# Tuning a nanobody against a phosphopantetheine attachment site

The surface this nanobody covers is made of short helices and the loops beside them, with hydrophobic side chains lying among serines and acidic residues. It belongs to a phosphopantetheine attachment site from Alphaproteobacteria, our target.

Target sequence: MPAHDLTPRRCWDALLEAVTEILDDLGEEPGDMTRQTQINADLGLSSVEAIHLAITLENRLHIALRFEDLAVRDGDYVDDLALGEIHDFVLKSADIAVEAE

Starting nanobody: QVQLQESGGGLVQAGGSLRLSCAASGNISGIEGIGWYRQAPGKERELVASISNRGRTFYADSVKGRFTISRDNAKNTVYLQMNSLKPEDTAVYYCAALDGSLGPLLAFFRGEFDYWGQGTQVTVSS

Folding the sequences together gives this model.
């Protein structure tokens, strides 16, 4: 299934849908989610649930995402991710896949 | 520091069922999830199913509707009920556990679970 119709809006919507699916499985209602919403501090997702989120995104968007590339920020290990950071990373990964042919 | 012991593997005819068990012991207070990986000959390991300490489950598309993961917290044991088995389910099945005590997302960035069992063979004959 080609990923040629991906737009920033579709990627954002897929991210929110994936997060909502995980929260629904936990019996939690999603609040307002913004680019600043942090998956651990605000949404309470653990590493297991973050792995589930990553797999869900890859399946829905039909792209490969190497989230280990986000492990270090400015020389320090990252201990949380904002939805905006994930969204930006998805867009970068999708552009690379399209350009590389 | 964490030990995982699988059991329940074996030979079964296509269409049959098996239940795998994974008993966790040692310093398990920091474990935030347990899952089952499988590796068929000549293939990469794949995550088949997992369950978080909050009860969130995940299933690979190839096993949805046939496999069910569950947890007995009193026994520190996770089960994988495998129904309607197919020959392509033949693999070594590994229990794996994810330690969240080193950092809330550290295991996620490493891309693999921290502790692994020795594996149990499941063979499905046609």
């Amino acid at each position: 299934m080609p990923a040629h119709d991906l737009t920033p809006r579709r990627c954002w919507d897929a991210l929110l849908e994936a997060v909502t699916e995980i929260l629904d499985d936990l019996g939690e209602e999603p609040g307002d989610m913004t680019r600043q919403t942090q998956i651990n501090a605000d949404l309470g997702l653990s590493s297991v649930e973050a792995i589930h989120l990553a797999i869900t995104l890859e399946n829905r968007l039909h792209i490969a995402l190497r989230f280990e590339d986000l492990a270090v920020r400015d020389g320090d290990y990252v201990d949380d991710l904002a939805l905006g950071e994930i969204h930006d990373f998805v867009l970068k990964s999708a552009d690379i896949a399209v350009e590389a042919e | 520091q964490v030990q995982l012991q699988e059991s329940g593997g074996g030979l079964v005819q296509a269409g049959g069922s098996l239940r795998l068990s994974c008993a966790a012991s040692g310093n398990i207070s920091g474990i935030e999830g347990i899952g089952w990986y499988r590796q068929a000959p000549g293939k990469e390991r794949e995550l088949v199913a997992s369950i978080s300490n909050r009860g969130r489950t995940f299933y690979a598309d190839s096993v949805k509707g046939r496999f069910t993961i569950s947890r007995d917290n009193a026994k520190n044991t996770v089960y994988l009920q495998m129904n309607s088995l197919k020959p392509e389910d033949t693999a070594v099945y590994y229990c794996a556990a994810l330690d969240g005590s080193l950092g809330p997302l550290l295991a996620f960035f490493r891309g693999e679970f921290d502790y692994w069992g020795q594996g149990t063979q499941v063979t499905v004959s046609s």

Numbering runs sequentially along each chain and follows no antibody scheme. Every structure and outcome here comes from computation, with nothing measured. Each trial alters the working design, meaning the best one so far, and is judged against it.

Trial 1. Problem: Is binding to the target preserved, improved, or reduced following G33F? Solution: Reduced, by prediction. The binder's Gly33, in CDR1, only grazes the target's Val48. With phenylalanine there, no reliable complex emerges, perhaps because the ring needs room that glycine leaves free.

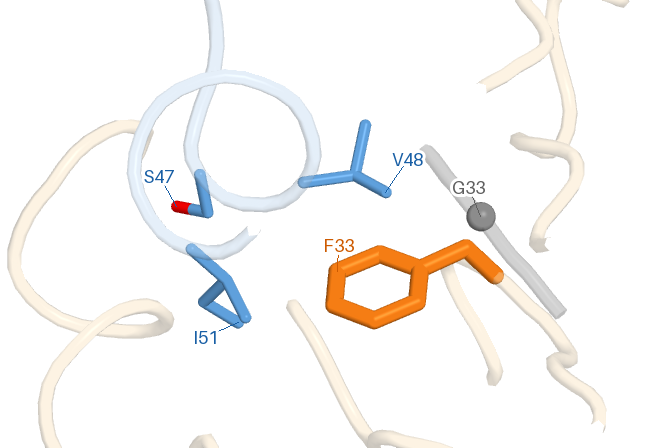
G33F near the target's Ser47, Val48 and Ile51, with the old side chain gray, the new one orange and target residues blue. Here and below, any dashes link polar atoms that lie close in one sampled model; a bond that most other predictions lack is treated as absent in the text.

Trial 2. Problem: Does the S50L variant represent an improvement in binding? Solution: No; predicted binding is about the same. In CDR2, the binder's Ser50 hydrogen-bonds to the target's His52, whereas leucine rests against the target's Val48. The new hydrophobic contact may roughly repay the lost polar one. Ser50 stays.

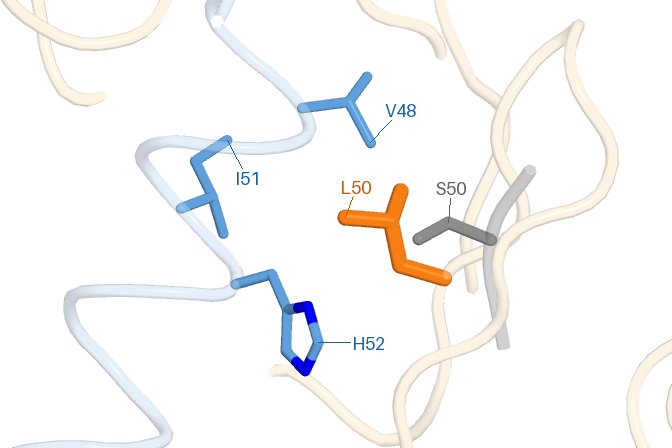
S50L with the target's Val48, Ile51 and His52.

Trial 3. Problem: What does F108D do to the interaction? Solution: It loosens the modelled interaction. The binder's Phe108, in CDR3, nestles among the target's Ser47, Ala50, Ile51, Ala54 and Phe67, while its backbone hydrogen-bonds to that serine. Aspartate leaves the binder without a dependable pose. A small, charged group is probably a poor substitute for a ring in such greasy surroundings.

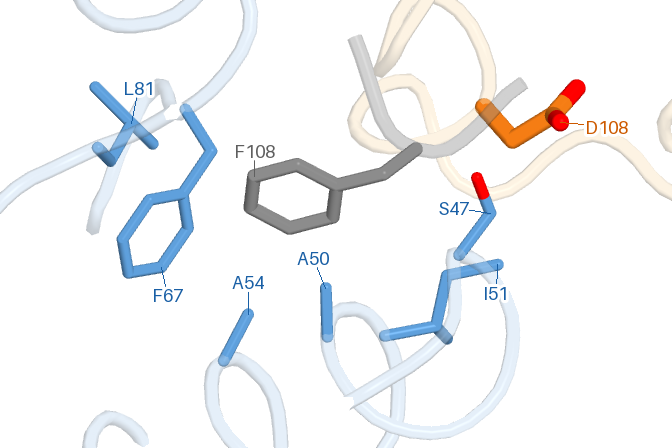
F108D with the target's Ser47, Ala50, Ile51, Ala54, Phe67 and Leu81.

Trial 4. Problem: How does binding fare following L98P and L105E together? Solution: It is predicted to fall. Both changes lie in CDR3, where Leu98 leans on the target's Ser47 and Val48, and Leu105 on its Ile39 and Asp80. The variant cannot be placed with confidence. Proline could distort the loop, or glutamate could be repelled by the aspartate, but the pair does not reveal which matters.

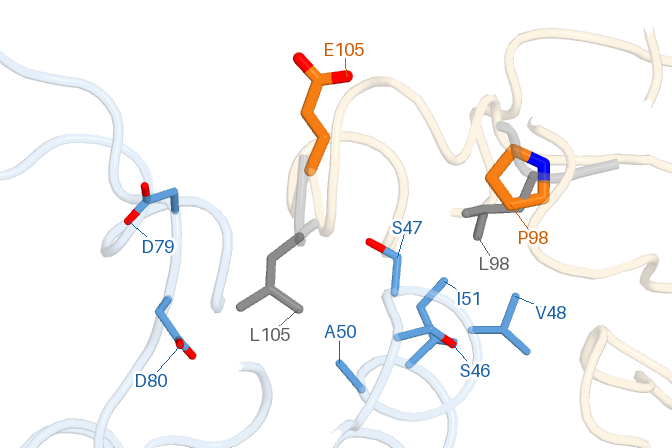
L98P and L105E, laid onto the earlier design's pose, near the target's Ser47, Val48, Asp79 and Asp80.

Trial 5. Problem: Is the variant with L106G and F108W an improvement? Solution: No, a predicted regression. The binder's Leu106 only brushes the target's Ser47, while Phe108 occupies the hydrophobic patch around the target's Ala50 and Ile51. No convincing pose survives. Tryptophan may be too bulky, or glycine may make the loop too flexible.

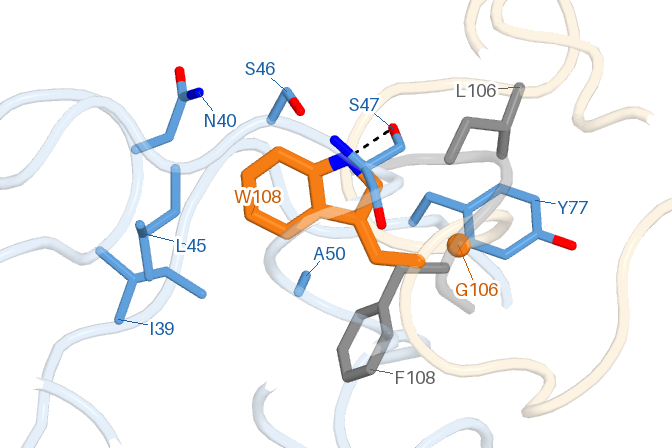
L106G and F108W near the target's Ile39, Asn40, Ser47, Ala50 and Tyr77.

Trial 6. Problem: What does R54I do to the interaction? Solution: Nothing notable; the modelled interaction holds. The binder's Arg54, in CDR2, hydrogen-bonds to the backbone of the target's Gly44. Isoleucine makes no lasting contact, so that bond appears dispensable in this design. With nothing gained, arginine stays.

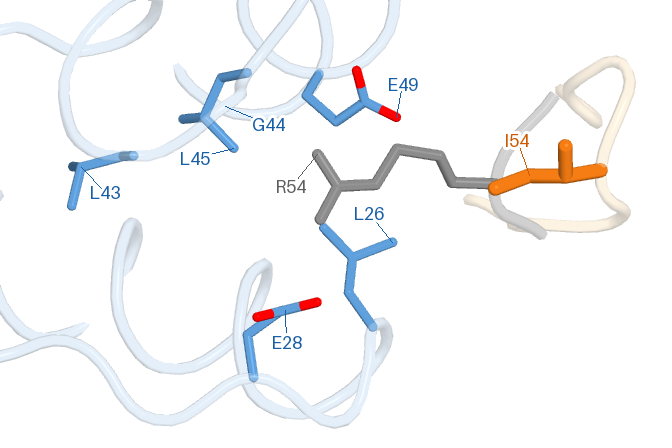
R54I near the target's Leu26, Glu28, Gly44 and Glu49.

Trial 7. Problem: Is binding preserved, improved, or reduced following L105N and F109L? Solution: Reduced, in the prediction. The binder's Leu105 lies against the target's Ile39 and Asp80, and its CDR3 neighbor Phe109 spreads over the target's Leu70, Ala71, Val78 and Leu81. The variant has no trustworthy pose. Both changes remove hydrophobic surface, so either could be responsible.

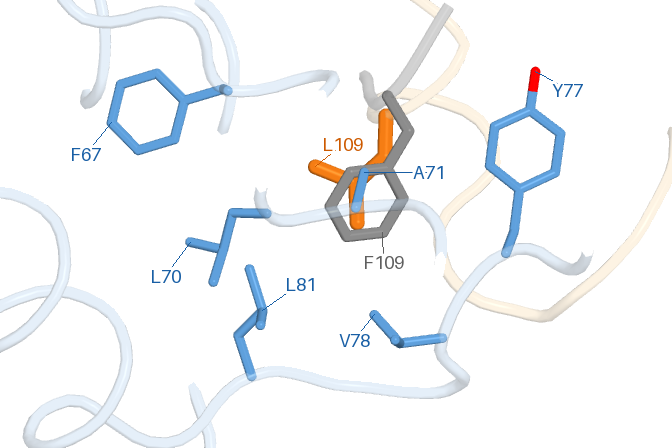
F109L with the target's Phe67, Leu70, Ala71, Tyr77, Val78 and Leu81.

Trial 8. Problem: Do A107S and F108Y together improve binding? Solution: No, computed binding regresses. The binder's Ala107 makes only glancing contact with the target's Ser47, next to the well-packed Phe108. Each change adds a hydroxyl, and the resulting pose is too uncertain to read. Burying an unpartnered hydroxyl can be costly, though this trial cannot single out either one.

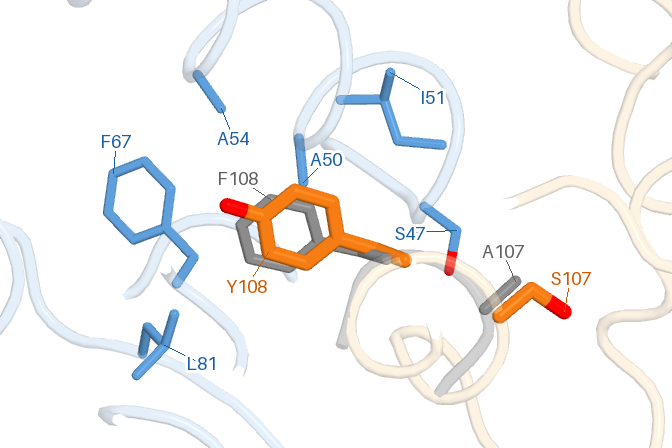
A107S and F108Y near the target's Ser47, Ala50, Ile51 and Phe67.

Trial 9. Problem: What does F58L do to the interaction? Solution: It tightens the predicted interaction. In CDR2, the binder's Phe58 sits against the target's His52 and Ile55. Leucine keeps the histidine, gives up Ile55, and reaches the target's Ile22, Leu26 and Glu49. A smaller, branched side chain may settle between these helices more easily than a flat ring. F58L joins the working design.

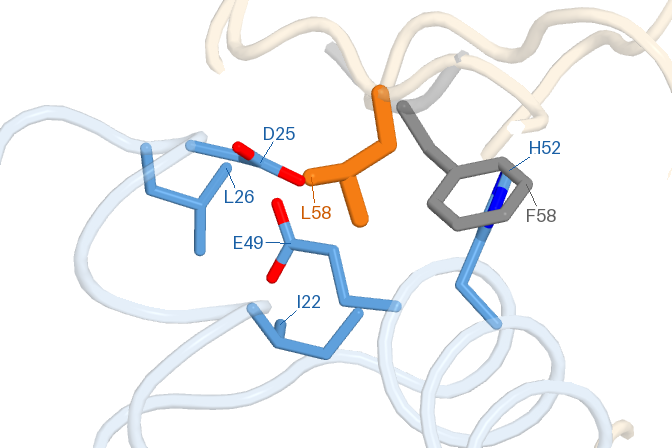
F58L, with the old binder laid onto the new pose, beside the target's Ile22, Asp25, Leu26, Glu49 and His52.

Trial 10. Problem: Is binding preserved, improved, or reduced following A107G? Solution: Preserved, by prediction. The binder's Ala107 scarcely meets the target's Ser47, while glycine forms a backbone hydrogen bond to it. Elsewhere, the binder's Glu32 stops packing against that serine and its Leu98 leaves the target's Ile51. Gain and losses seem to cancel, and alanine stays.

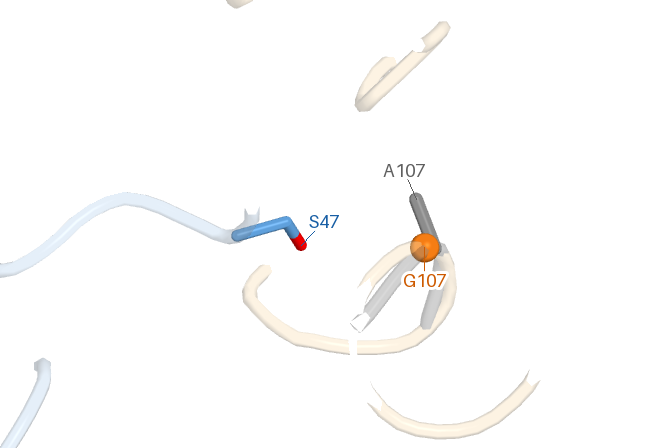
A107G beside the target's Ser47.

Trial 11. Problem: Does the variant with G100S and L106V represent an improvement? Solution: Yes, a predicted improvement. The binder's position 100, in CDR3, has no persistent target contact as either glycine or serine. Leu106 skims the target's Ser47 and Tyr77, whereas valine packs against the tyrosine. That contact may help, or both changes may steady the loop, so the credit belongs to the pair. Both are carried forward.

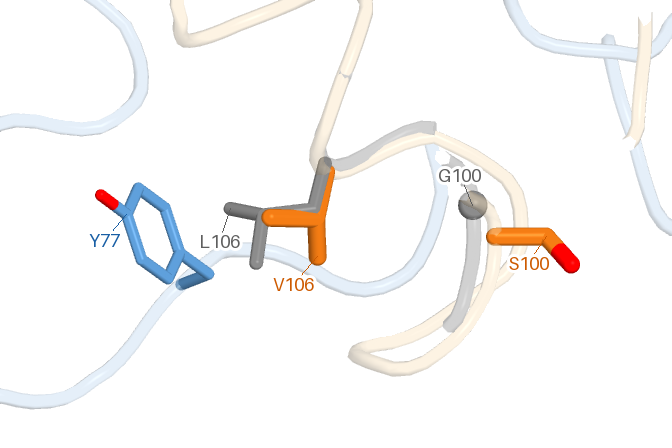
G100S and L106V, with the target's Tyr77.

Trial 12. Problem: What does R56P do to the interaction? Solution: It is predicted to loosen it. The binder's Arg56, in CDR2, now forms salt bridges with the target's Glu28 and Glu49, hydrogen-bonds to its Gly44 backbone and rests on its Leu26. Proline merely packs against the target's Asp25 and Leu26, and the binder's Leu58 loses some packing too. This acidic edge probably favors a long, positively charged side chain.

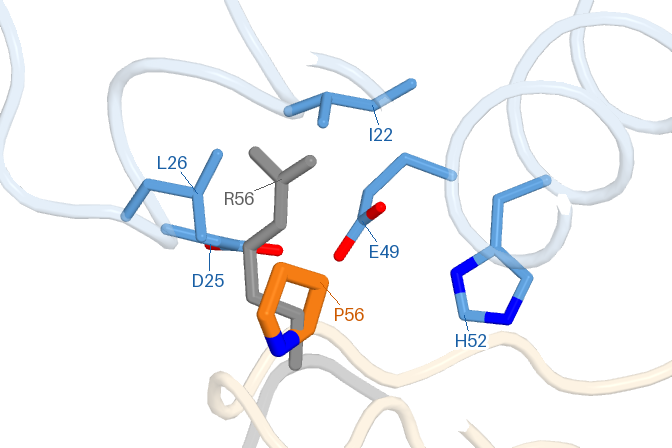
R56P, with the old binder laid onto the new pose, beside the target's Ile22, Asp25, Leu26, Glu49 and His52.

Trial 13. Problem: Is binding preserved, improved, or reduced following F108Y and F113Y? Solution: Greatly reduced, in the prediction. The binder's Tyr108 still meets the target's Ser47 and Ile51, but loses Ala50, Ala54, Phe67 and the backbone bond to the serine. Later in CDR3, position 113 touches the target's Ile51 with either ring. The lost contacts point toward position 108, although the pair cannot establish that.

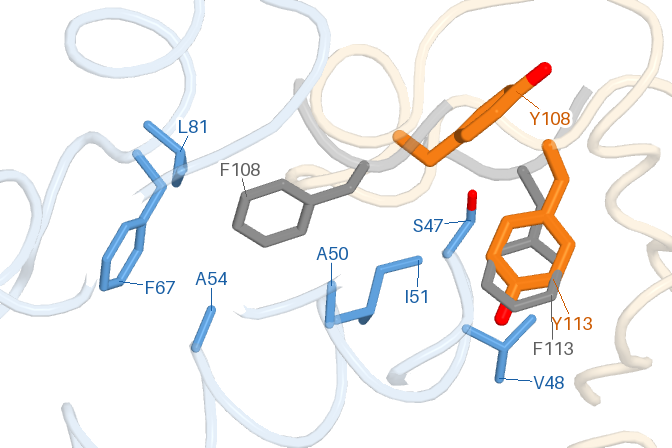
F108Y and F113Y near the target's Ser47, Val48, Ala50, Ile51, Ala54 and Phe67.

Trial 14. Problem: Is F108Y alone an improvement? Solution: No, a large predicted regression. Where phenylalanine fits against the target's Ala50, Ile51, Ala54 and Phe67, tyrosine yields no credible pose. This change is thus enough for a large loss without F113Y, perhaps because the patch accommodates a hydroxyl poorly.

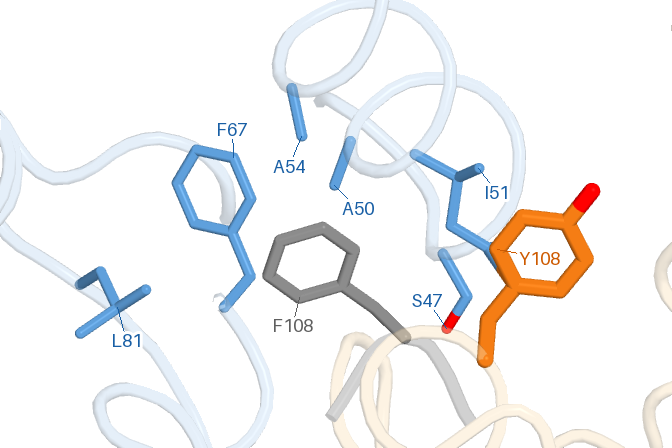
F108Y with the target's Ser47, Ala50, Ile51, Ala54, Phe67 and Leu81.

Trial 15. Problem: What do L58S and F108M do to the interaction? Solution: They loosen the modelled interaction severely. Serine shortens the binder side chain that lies against the target's Ile22, Leu26, Glu49 and His52. Methionine is hydrophobic but lacks the flat, rigid shape of Phe108. With both sites altered, the binder finds no clear placement, and their separate costs are unknown.

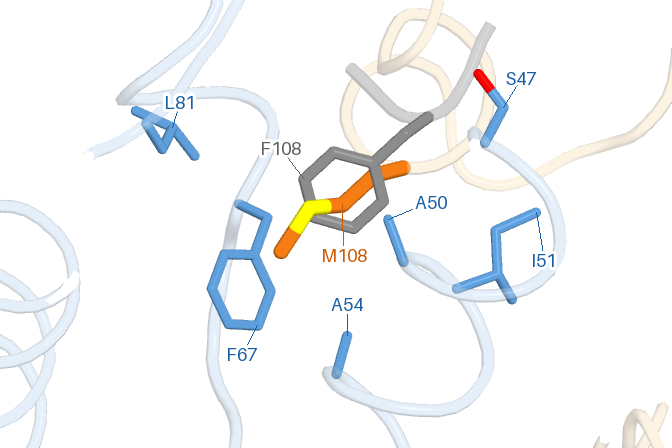
F108M with the target's Ser47, Ala50, Ile51, Ala54, Phe67 and Leu81.

Trial 16. Problem: Is binding preserved, improved, or reduced following L98A? Solution: Improved, by prediction. The binder's Leu98 presses on the target's Ser47 and Val48, while alanine just grazes the valine. The binder's Ser52 gains packing on the target's Val48 and Glu49 and a hydrogen bond to the latter, while its framework Leu47 leaves the target's His52 and Ile55. Trial 13 shows the same shifts with the opposite outcome, so they cannot explain the gain alone. Trimming the leucine may relieve crowding. L98A enters the working design.

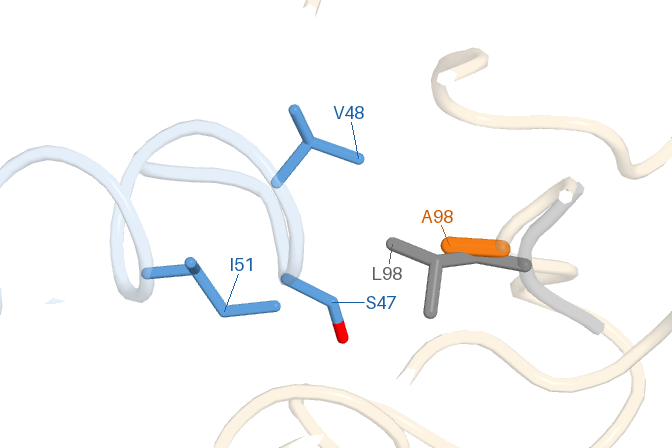
L98A with the target's Ser47, Val48 and Ile51.

Trial 17. Problem: Does the L105I variant represent an improvement? Solution: No, computed binding drops sharply. The binder's Leu105 now packs against the target's Ile39 and Asn40, with a backbone hydrogen bond to its Ser47. Isoleucine instead lies by the target's Asp79, Asp80 and Leu81. The pose shifts, and the binder's Phe108 loses the target's Ile51. Isoleucine branches closer to the backbone, which may not suit this loop despite its similar greasiness.

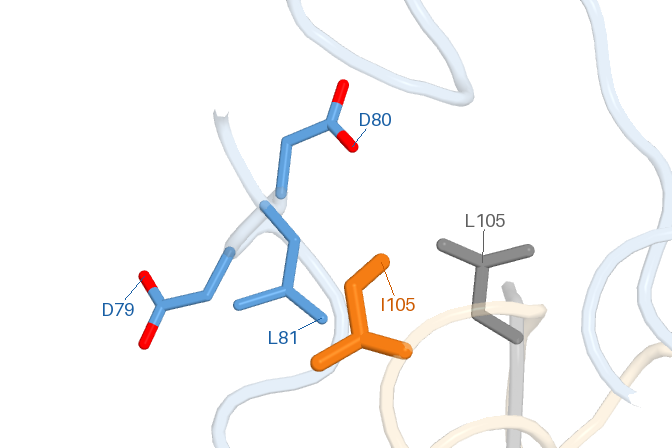
L105I, with the old binder laid onto the new pose, beside the target's Asp79, Asp80 and Leu81.

Trial 18. Problem: What does A107G do to the interaction in the current working design? Solution: It greatly loosens the predicted interaction. The binder's Ala107 lightly touches the target's Ser47 and Ile51, and glycine again makes a backbone bond to the serine. This time, however, the binder's Leu105 loses its own bond to that serine, and Phe109 loses a backbone bond to the target's Glu68. The same change was neutral in trial 10, so glycine's cost seems to depend on the surrounding loop, which has since changed.

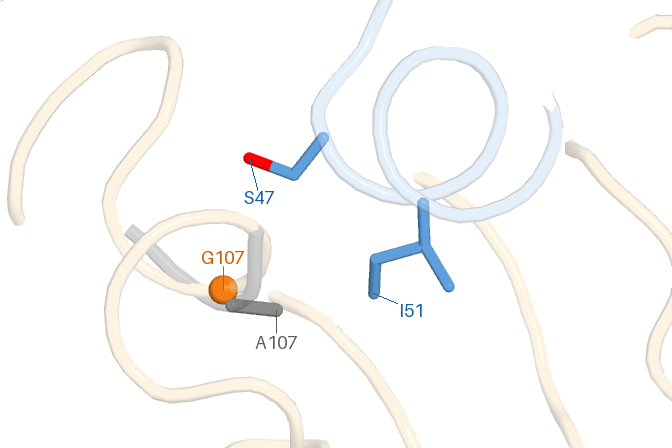
A107G with the target's Ser47 and Ile51.

Trial 19. Problem: Is binding preserved, improved, or reduced following F108Y in the current working design? Solution: Reduced, according to the model. Both rings contact the target's Ala50, Ile51, Phe67 and Leu81. Nearby, the binder's Pro104 leaves the target's Asp79, and Phe109 trades the target's Leu70 for Tyr77. These contacts do not clearly explain the loss, though a poorly accommodated hydroxyl remains plausible.

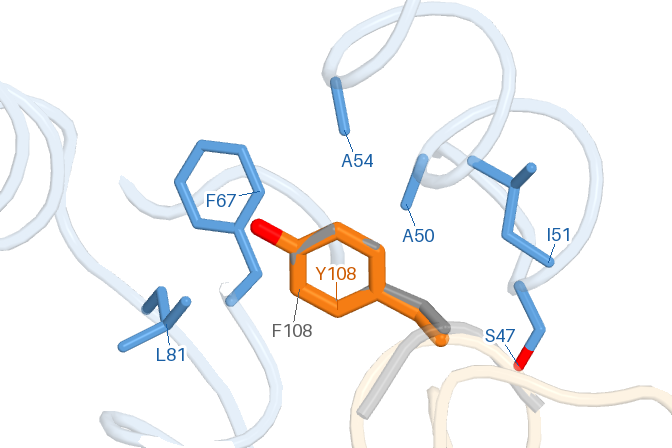
F108Y among the target's Ser47, Ala50, Ile51, Ala54, Phe67 and Leu81.

The best design overall comes from trial 16 and carries F58L, L98A, G100S and L106V. Its predicted binding is far better than that of the starting nanobody, although confidence in the modelled interface is only moderate.

Final nanobody: QVQLQESGGGLVQAGGSLRLSCAASGNISGIEGIGWYRQAPGKERELVASISNRGRTLYADSVKGRFTISRDNAKNTVYLQMNSLKPEDTAVYYCAAADSSLGPLVAFFRGEFDYWGQGTQVTVSS

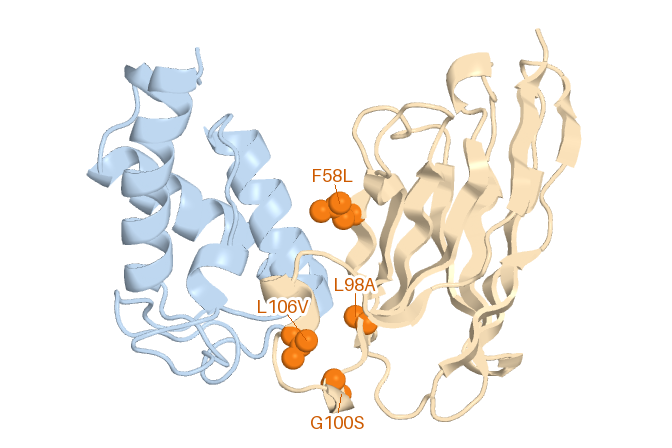
The whole final complex, with the target pale blue, the binder pale orange and the side chains that differ from the start as orange spheres.

So what does this target want? The predictions favor a CDR3 that covers its hydrophobic patches. The binder's Phe108 sits against the target's Ala50, Ile51, Phe67 and Leu81, and every variant that replaces it fares worse, including those with aspartate or tyrosine alone. Phe109 covers the target's Leu70, Ala71, Val78 and Leu81, and Phe113 its Val48 and Ile51, although neither is tested singly. The same loop does best with leucine at 105, alanine at 98 and 107, and Ser100 paired with Val106. The backbones of Leu105 and Val106 both hydrogen-bond to the target's Ser47.

In CDR2, the predictions favor leucine at 58, which ends up against the target's His52 and Ile55, and arginine at 56, which ends up bridging to its Glu21 and Asp25. The binder's Arg54 pairs with the target's Glu28 and Glu49 in the final model, though both it and Ser50 tolerate a hydrophobic replacement in the starting design.

The changes to avoid, on these predictions, are a bulky ring at binder position 33, proline at 56, isoleucine at 105, charge or a hydroxyl at 108, and glycine at 107 once the rest of CDR3 has been reshaped.